Target, a bacterial CbrC family protein: MNPPLPLFRYHPEPLASGSIEASATTCQCCGKARGYVYTGSPYSRHELPPGSLCPWCIADGSGAARYEASFSDDYPLLDAGVAADIVTEVCERTPGYTA

Starting design, an 88-residue minibinder: NDLSGLSQEEIEEQFIKYLDLFLNLELPDEDEEIVKQAKKYSEYAYHFYKKYKEQGGDPNSLAAKNFRLHLKKLIEYVKKLIRRKEEQ

In silico complex, binder last:
Amino acid sequence: MNPPLPLFRYHPEPLASGSIEASATTCQCCGKARGYVYTGSPYSRHELPPGSLCPWCIADGSGAARYEASFSDDYPLLDAGVAADIVTEVCERTPGYTA
Amino acid sequence: NDLSGLSQEEIEEQFIKYLDLFLNLELPDEDEEIVKQAKKYSEYAYHFYKKYKEQGGDPNSLAAKNFRLHLKKLIEYVKKLIRRKEEQ
Repeated sequence: MNPPLPLFRYHPEPLASGSIEASATTCQCCGKARGYVYTGSPYSRHELPPGSLCPWCIADGSGAARYEASFSDDYPLLDAGVAADIVTEVCERTPGYTA
Repeated sequence: NDLSGLSQEEIEEQFIKYLDLFLNLELPDEDEEIVKQAKKYSEYAYHFYKKYKEQGGDPNSLAAKNFRLHLKKLIEYVKKLIRRKEEQ
């Protein structure tokens, strides 16, 4: 039985938005193929092409930690007065909106 | 954020332009977070720019794509910094 997709409080329907898609591709971070991948490239010094990370490694923060990656731009949230812990969750543990 | 429709050569010209604008800005201390983000994106854009050129200048390479990704953010931030300075 496949594990359910993680829930993302600040991006609740990532399949509908297109930020997560079904794929057999192996996640570069955890080395597992769990059936879904992130469709964007995060901000990072590492080359992380679309489809290289799974949503589970986004949700638990391991992708951000391993690759010093941010899935969203943080300053617009900080400028709007969003609490720092929410900014961290959005940037480090939530899929970005990919278009 | 007008990189769409530009040739890769024109995109590289945009990088040189906005990097120069950023490096010549005089910035107030209260903009520390916005300056940190602009600096990060400039460093990432430069990192991938160097890699793209070292790899033979293929505009379809991952390095070129990452260069453009971070250049878009650099341009956005430099424009914000310039606008804020003009409003002060």

The site comprised a target loop running from Y43 to P49 and an acidic and aromatic patch at D73, D74 and Y75, both met by binder helices 2 and 3. Nothing was tested at the bench, so all structures and binding effects here are model predictions.

The first variant swapped E to Y at position 33, Q to E at 37 and F to V at 48. These had touched, respectively, target Y75, D74 and the S44, R45 and E47 cluster. With the swaps introduced, the predicted complex was far weaker. No reliable pose emerged. A new negative charge near D74 or lost loop packing could be responsible.

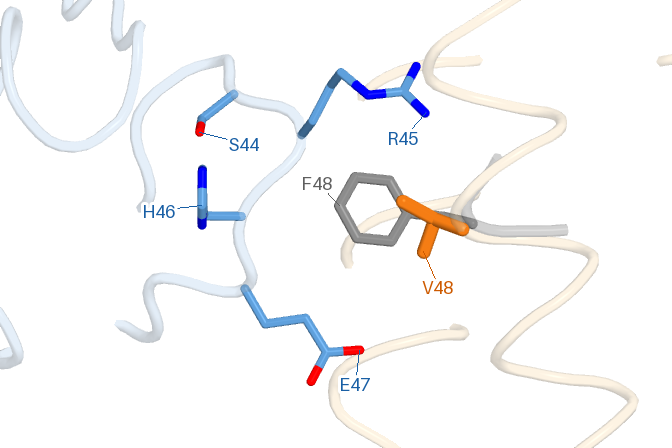
F to V at 48, overlaid on the earlier pose by target S44 to E47, with the old side chain gray, the new orange and target residues blue. The close-ups each come from a single predicted structure, whose polar contacts are dashed; the text counts only contacts that most of the models share.

Next came Y to N at position 41, L to E at 62 and K to R at 73. The tyrosine and lysine had engaged target Y43 and D73, and the leucine E47 and P49. As a variant of the running best, this was a much weaker predicted binder. Its placement was uncertain, and no single swap could be blamed.

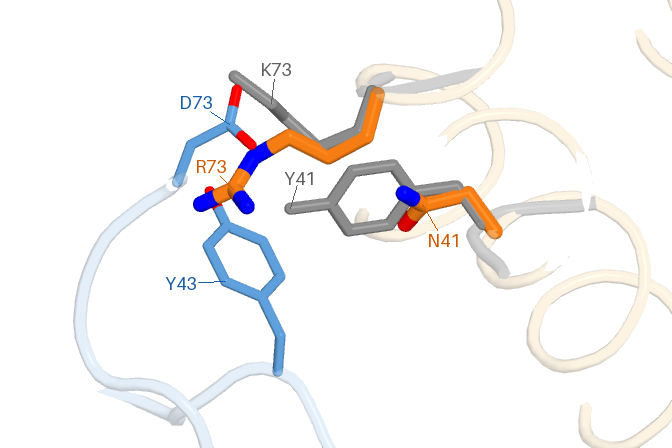
K to R at 73 and Y to N at 41, overlaid on the earlier pose by target Y43 and D73.

F to Y at position 48 added a hydroxyl to the ring resting on target S44, R45 and E47. When binding was modelled, the result was a large loss relative to the running best. No trustworthy pose was available to explain it.

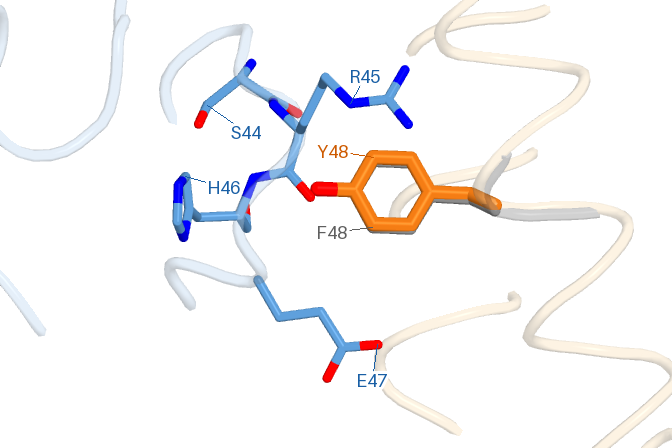
F to Y at 48, overlaid on the earlier pose by target S44 to E47.

K to H at position 80 replaced a helix 3 lysine that had no consistent target contact. With it, the predicted complex was tighter, and this became the running best. The histidine stacked against target Y75 and hydrogen-bonded to it, probably adding an anchor. Binder E33 and I34 moved from Y75 to target A84 and L78, and binder Y41 shifted its hydrogen bond from D73 to D74.

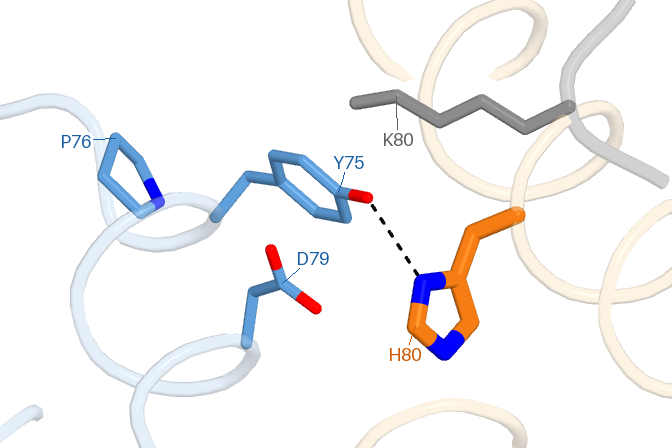
K to H at 80, with target Y75, P76 and D79.

K to I at position 40, L to Y at 62 and K to H at 73 came together. Binder K40 had grazed target D74, L62 had covered E47 and P49, and K73 had touched Y43 and formed salt bridges with D73 and D74. The variant was a far poorer predicted binder. It docked differently, with the new residues against target Y10, Y97 and E13, among others, suggesting the original fit was disrupted.

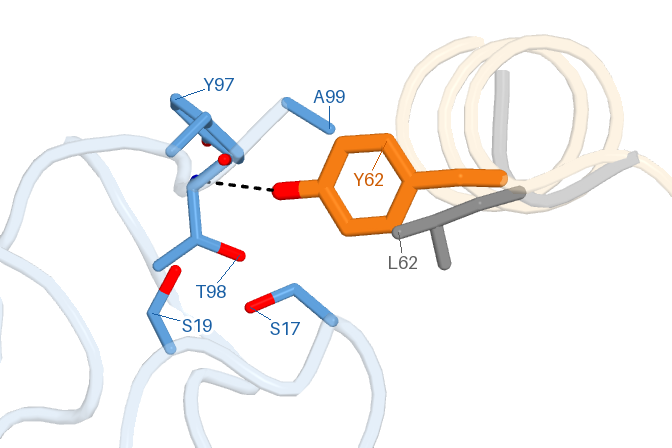
L to Y at 62, with the old binder overlaid on the new pose by target Y97, T98 and A99.

On helix 3, K to A at position 73, E to Q at 76 and Y to I at 77 changed the residues facing target D73 to Y75. The lysine had supplied salt bridges, the glutamate had sat near D73, and the tyrosine had hydrogen-bonded to D74 and the Y75 backbone. Computed binding showed a large loss. Those bridges and bonds vanished, likely outweighing any relief of charge repulsion.

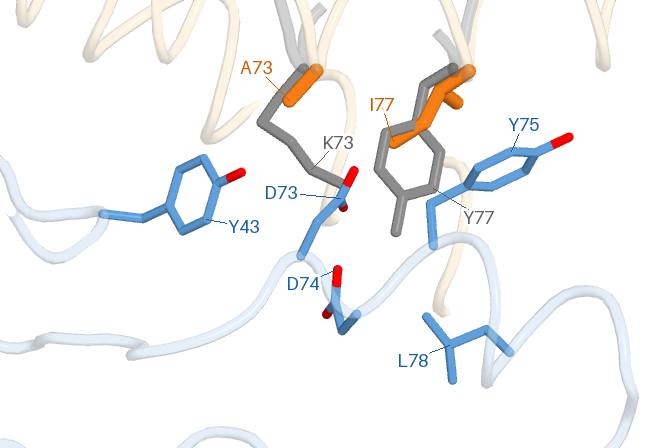
K to A at 73 and Y to I at 77, with target Y43, D73, D74, Y75 and L78.

H to L at position 70 replaced a ring that lay against target Y43 and hydrogen-bonded to the S44 backbone. The predicted complex became much weaker. No pose was dependable, but leucine's side chain cannot make that bond, which may explain the loss.

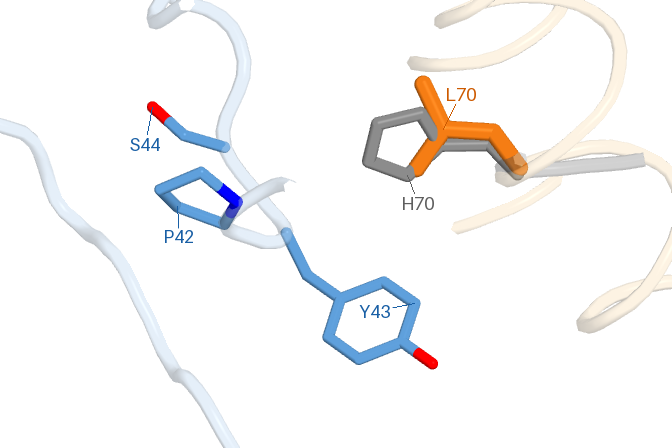
H to L at 70, overlaid on the earlier pose by target P42 to S44.

Helix 2 then took Y to W at position 41, Y to K at 44 and Q to K at 55. Binder Y41 had engaged target Y43 and D74, Y44 had covered S44 and R45, and Q55 had brushed E47. This was a far weaker predicted binder, with no settled pose. Lysine near target R45 was one suspect, though the swaps were not separated.

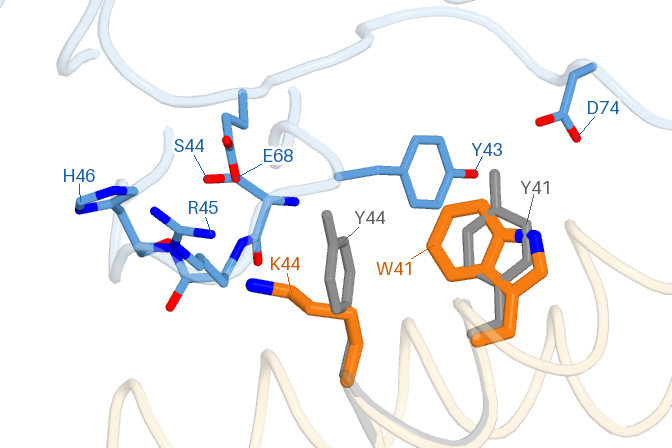
Y to K at 44 and Y to W at 41, overlaid on the earlier pose by target Y43 to H46, E68 and D74.

Y to R at position 77 exchanged the tyrosine that bonded to target D74 and Y75 and reached L78. Modelled binding fell far below the running best. Arginine formed a salt bridge with D74, but the Y75 backbone bond and L78 contact disappeared, as did packing by binder Y41. Complementary charge apparently could not replace the ring's fit.

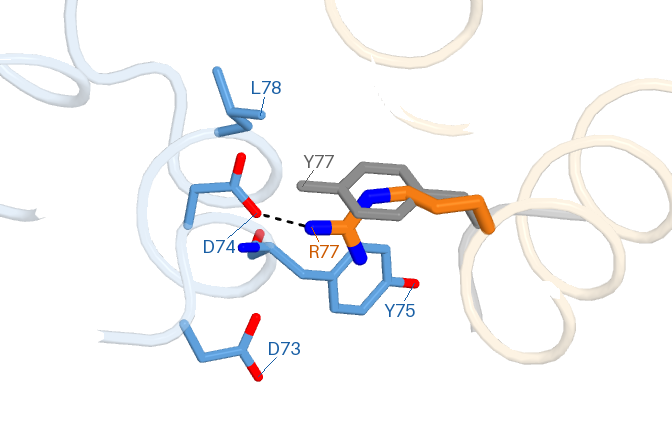
Y to R at 77, with target D73 to Y75 and L78.

H to T at position 70 put a small polar residue where histidine had met target Y43 and S44. The predicted complex was weaker. Threonine made no lasting contact, suggesting that this position needed reach as well as polarity.

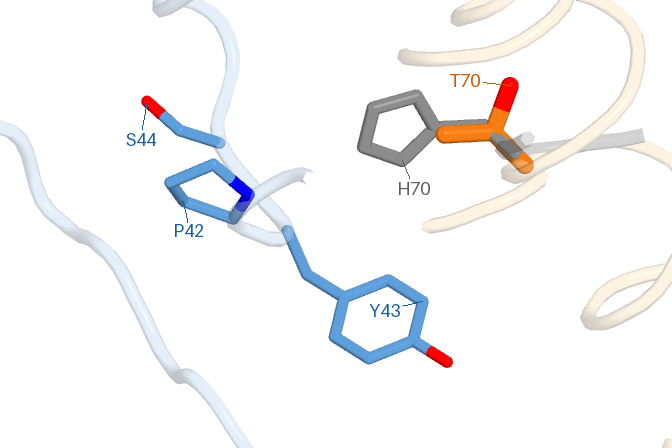
H to T at 70, with target P42 to S44.

Y to E at position 41, L to A at 62 and E to S at 76 altered residues lying, respectively, by target Y43 and D74, E47 and P49, and D73 and Y75. The variant was a much poorer predicted binder and could not be placed reliably. Shedding two packing side chains and adding an acid near D74 were plausible causes.

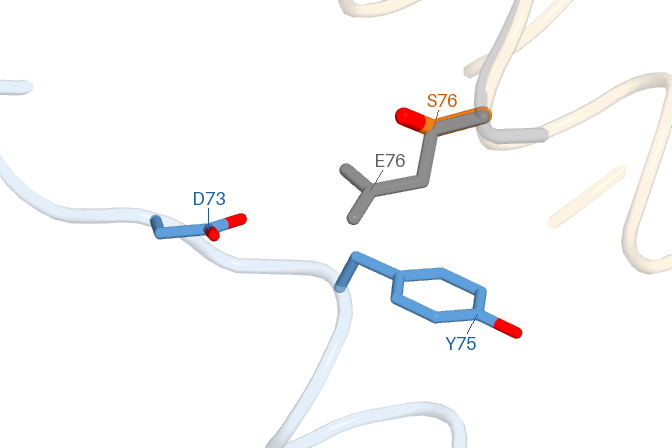
E to S at 76, overlaid on the earlier pose by target D73 and Y75.

I to L at position 34 reshaped the side chain resting on target L78. Computed binding showed a loss relative to the running best. Leucine only skimmed L78, so branching seemed to matter even at equal size.

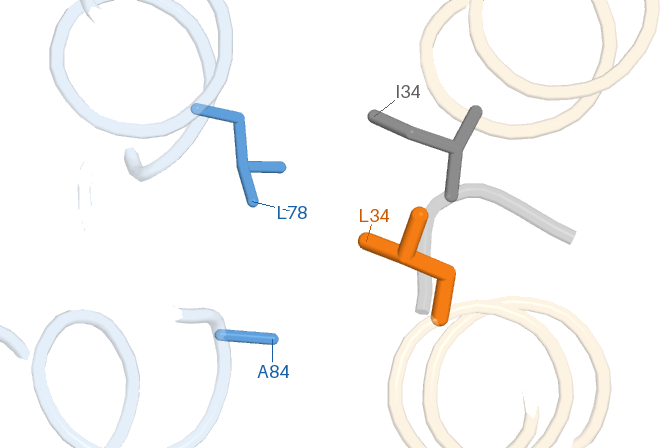
I to L at 34, with target L78 and A84.

L to G at position 69 removed a side chain nestled against target S41 and Y43. The predicted complex was far weaker. Glycine scarcely reached Y43, and may also have destabilized helix 3.

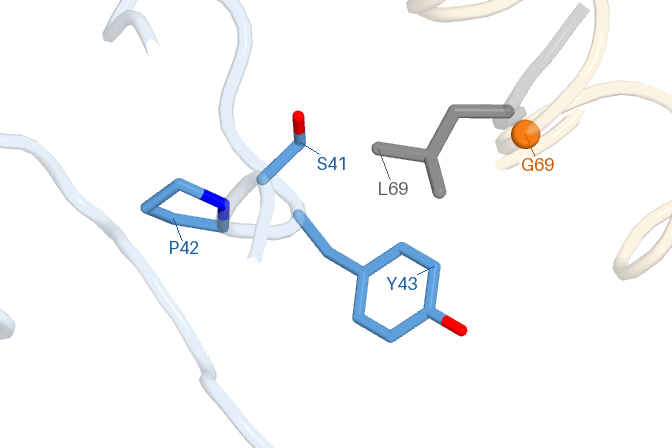
L to G at 69, with target S41 to Y43.

Y to W at position 44, K to Q at 73 and E to R at 76 were combined. The tyrosine had covered target S44 and R45, the lysine had bridged to D73 and D74, and the glutamate had sat near D73. This was a stronger predicted binder and became the running best. Tryptophan additionally reached target Y43 and E68, glutamine hydrogen-bonded to D73, and arginine formed a salt bridge with D73. Broader packing and the removal of a charge clash probably helped, but their shares were unknown.

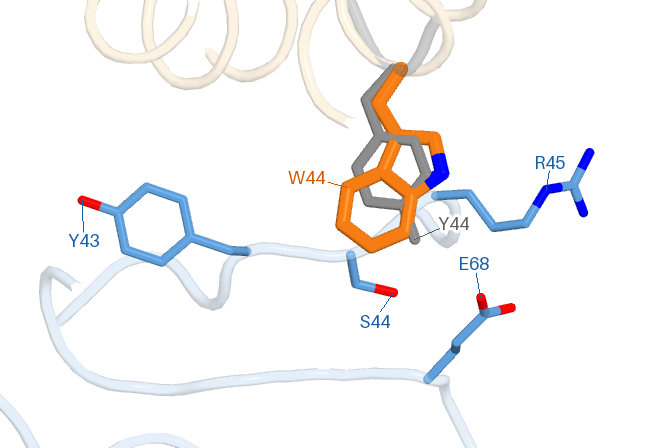
Y to W at 44, with target Y43 to R45 and E68.

Y to H at position 77 shrank the ring contacting target D74, Y75 and L78. Modelled binding dropped below the running best. Histidine kept the D74 bond but missed L78 and the Y75 backbone, while binder Q37 and Y41 lost their D74 bonds. Tyrosine's full shape again appeared important.

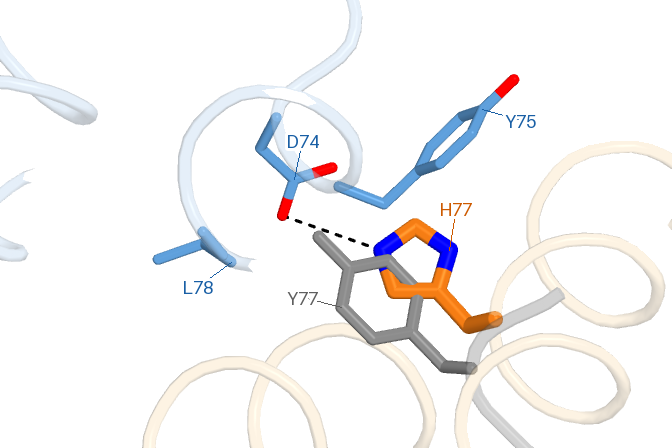
Y to H at 77, with target D74, Y75 and L78.

Q to M at position 37 replaced an amide hydrogen-bonded to target D74. The predicted complex was essentially no different, so the swap was not kept. Methionine leaned on D74 instead, and binder Y41 and W44 lost their packing on target Y43. The amide's bond seemed dispensable.

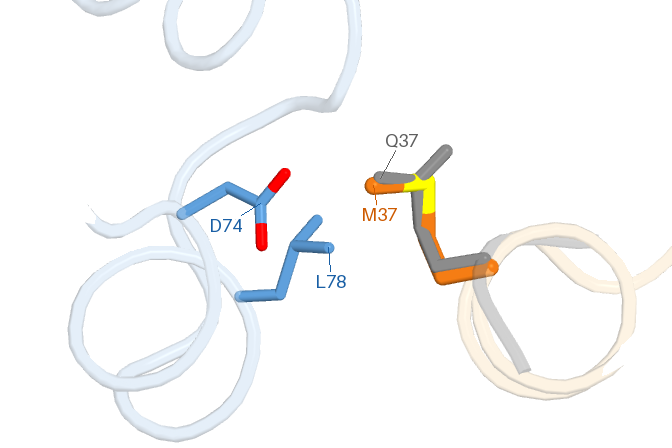
Q to M at 37, with target D74 and L78.

L to M at position 25, I to F at 34 and Q to E at 55 followed. Only the isoleucine had steadily touched the target, at L78. The variant was an about equally effective predicted binder and was set aside. Methionine stayed off the interface, phenylalanine covered target L78 and D79, and glutamate approached target E47. Extra packing and repulsion may have cancelled.

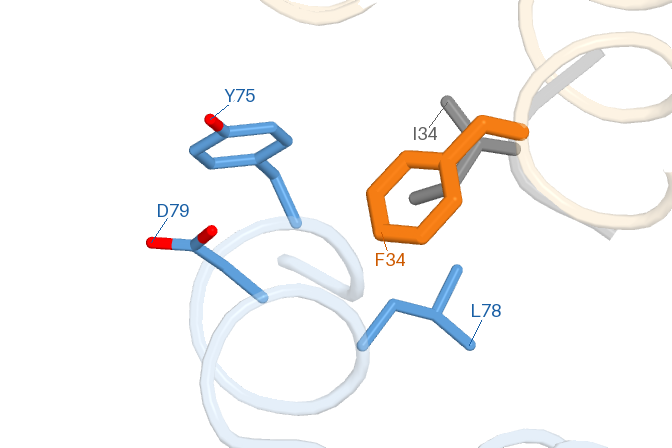
I to F at 34, with target Y75, L78 and D79.

N to L at position 66 changed a helix 3 residue that lightly touched target P42 and E47. Computed binding showed a large loss, with no credible pose. Such sparse contacts did not explain it.

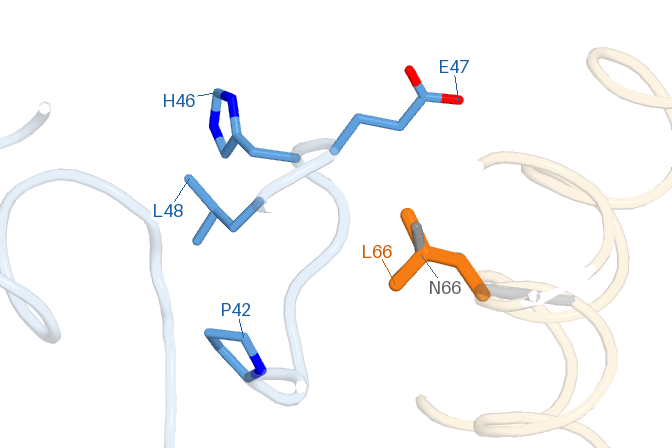
N to L at 66, overlaid on the earlier pose by target P42 and H46 to L48.

F to Y at position 48 was revisited, with the phenylalanine now spanning target S44 to E47. The predicted complex was about as tight as the running best, and phenylalanine stayed. Tyrosine hydrogen-bonded to the loop backbone for no net gain. Given its earlier loss, its effect seemed to depend on the rest of the interface.

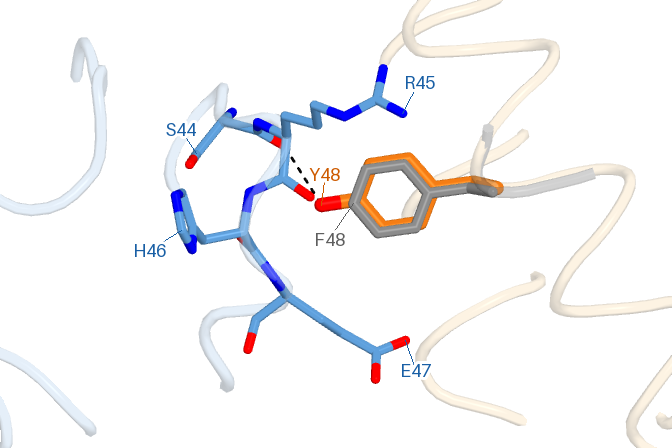
F to Y at 48, with target S44 to E47.

The overall best carried Y to W at 44, K to Q at 73, E to R at 76 and K to H at 80. It was predicted to bind better than the start, through a confidently modelled interface.

Final design: NDLSGLSQEEIEEQFIKYLDLFLNLELPDEDEEIVKQAKKYSEWAYHFYKKYKEQGGDPNSLAAKNFRLHLKQLIRYVKHLIRRKEEQ

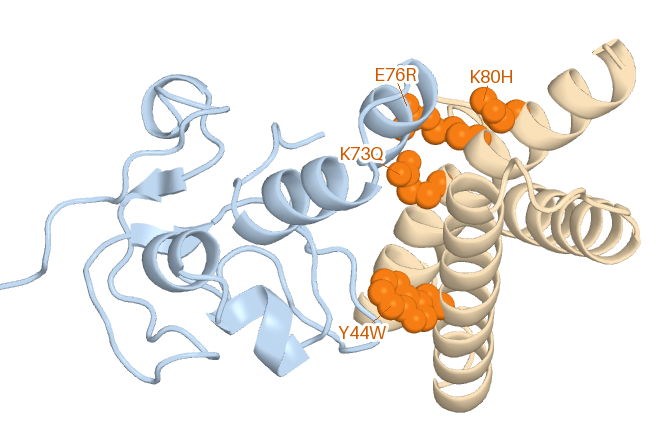
The final complex, with the target pale blue, the binder pale orange and the changed side chains as orange spheres.

The predictions favor a binder that holds both the target's loop and its acidic patch. On the loop, that means aromatics at binder positions 41, 44 and 48, leucines at 62 and 69, and histidine at 70 to reach the S44 backbone. Binder H47 and K51 also bonded to target R45 and E47, but were never varied. At the patch, the predictions favor tyrosine at 77, histidine at 80 against target Y75, and isoleucine over leucine at 34 against target L78. Glutamine at 73 and arginine at 76 suited target D73, though they were only tried together with tryptophan at 44. Position 37 tolerated methionine. The predictions argue against trimming 69, replacing H70 or Y77, or putting leucine at 66, and, less directly, against acids facing the target's acids.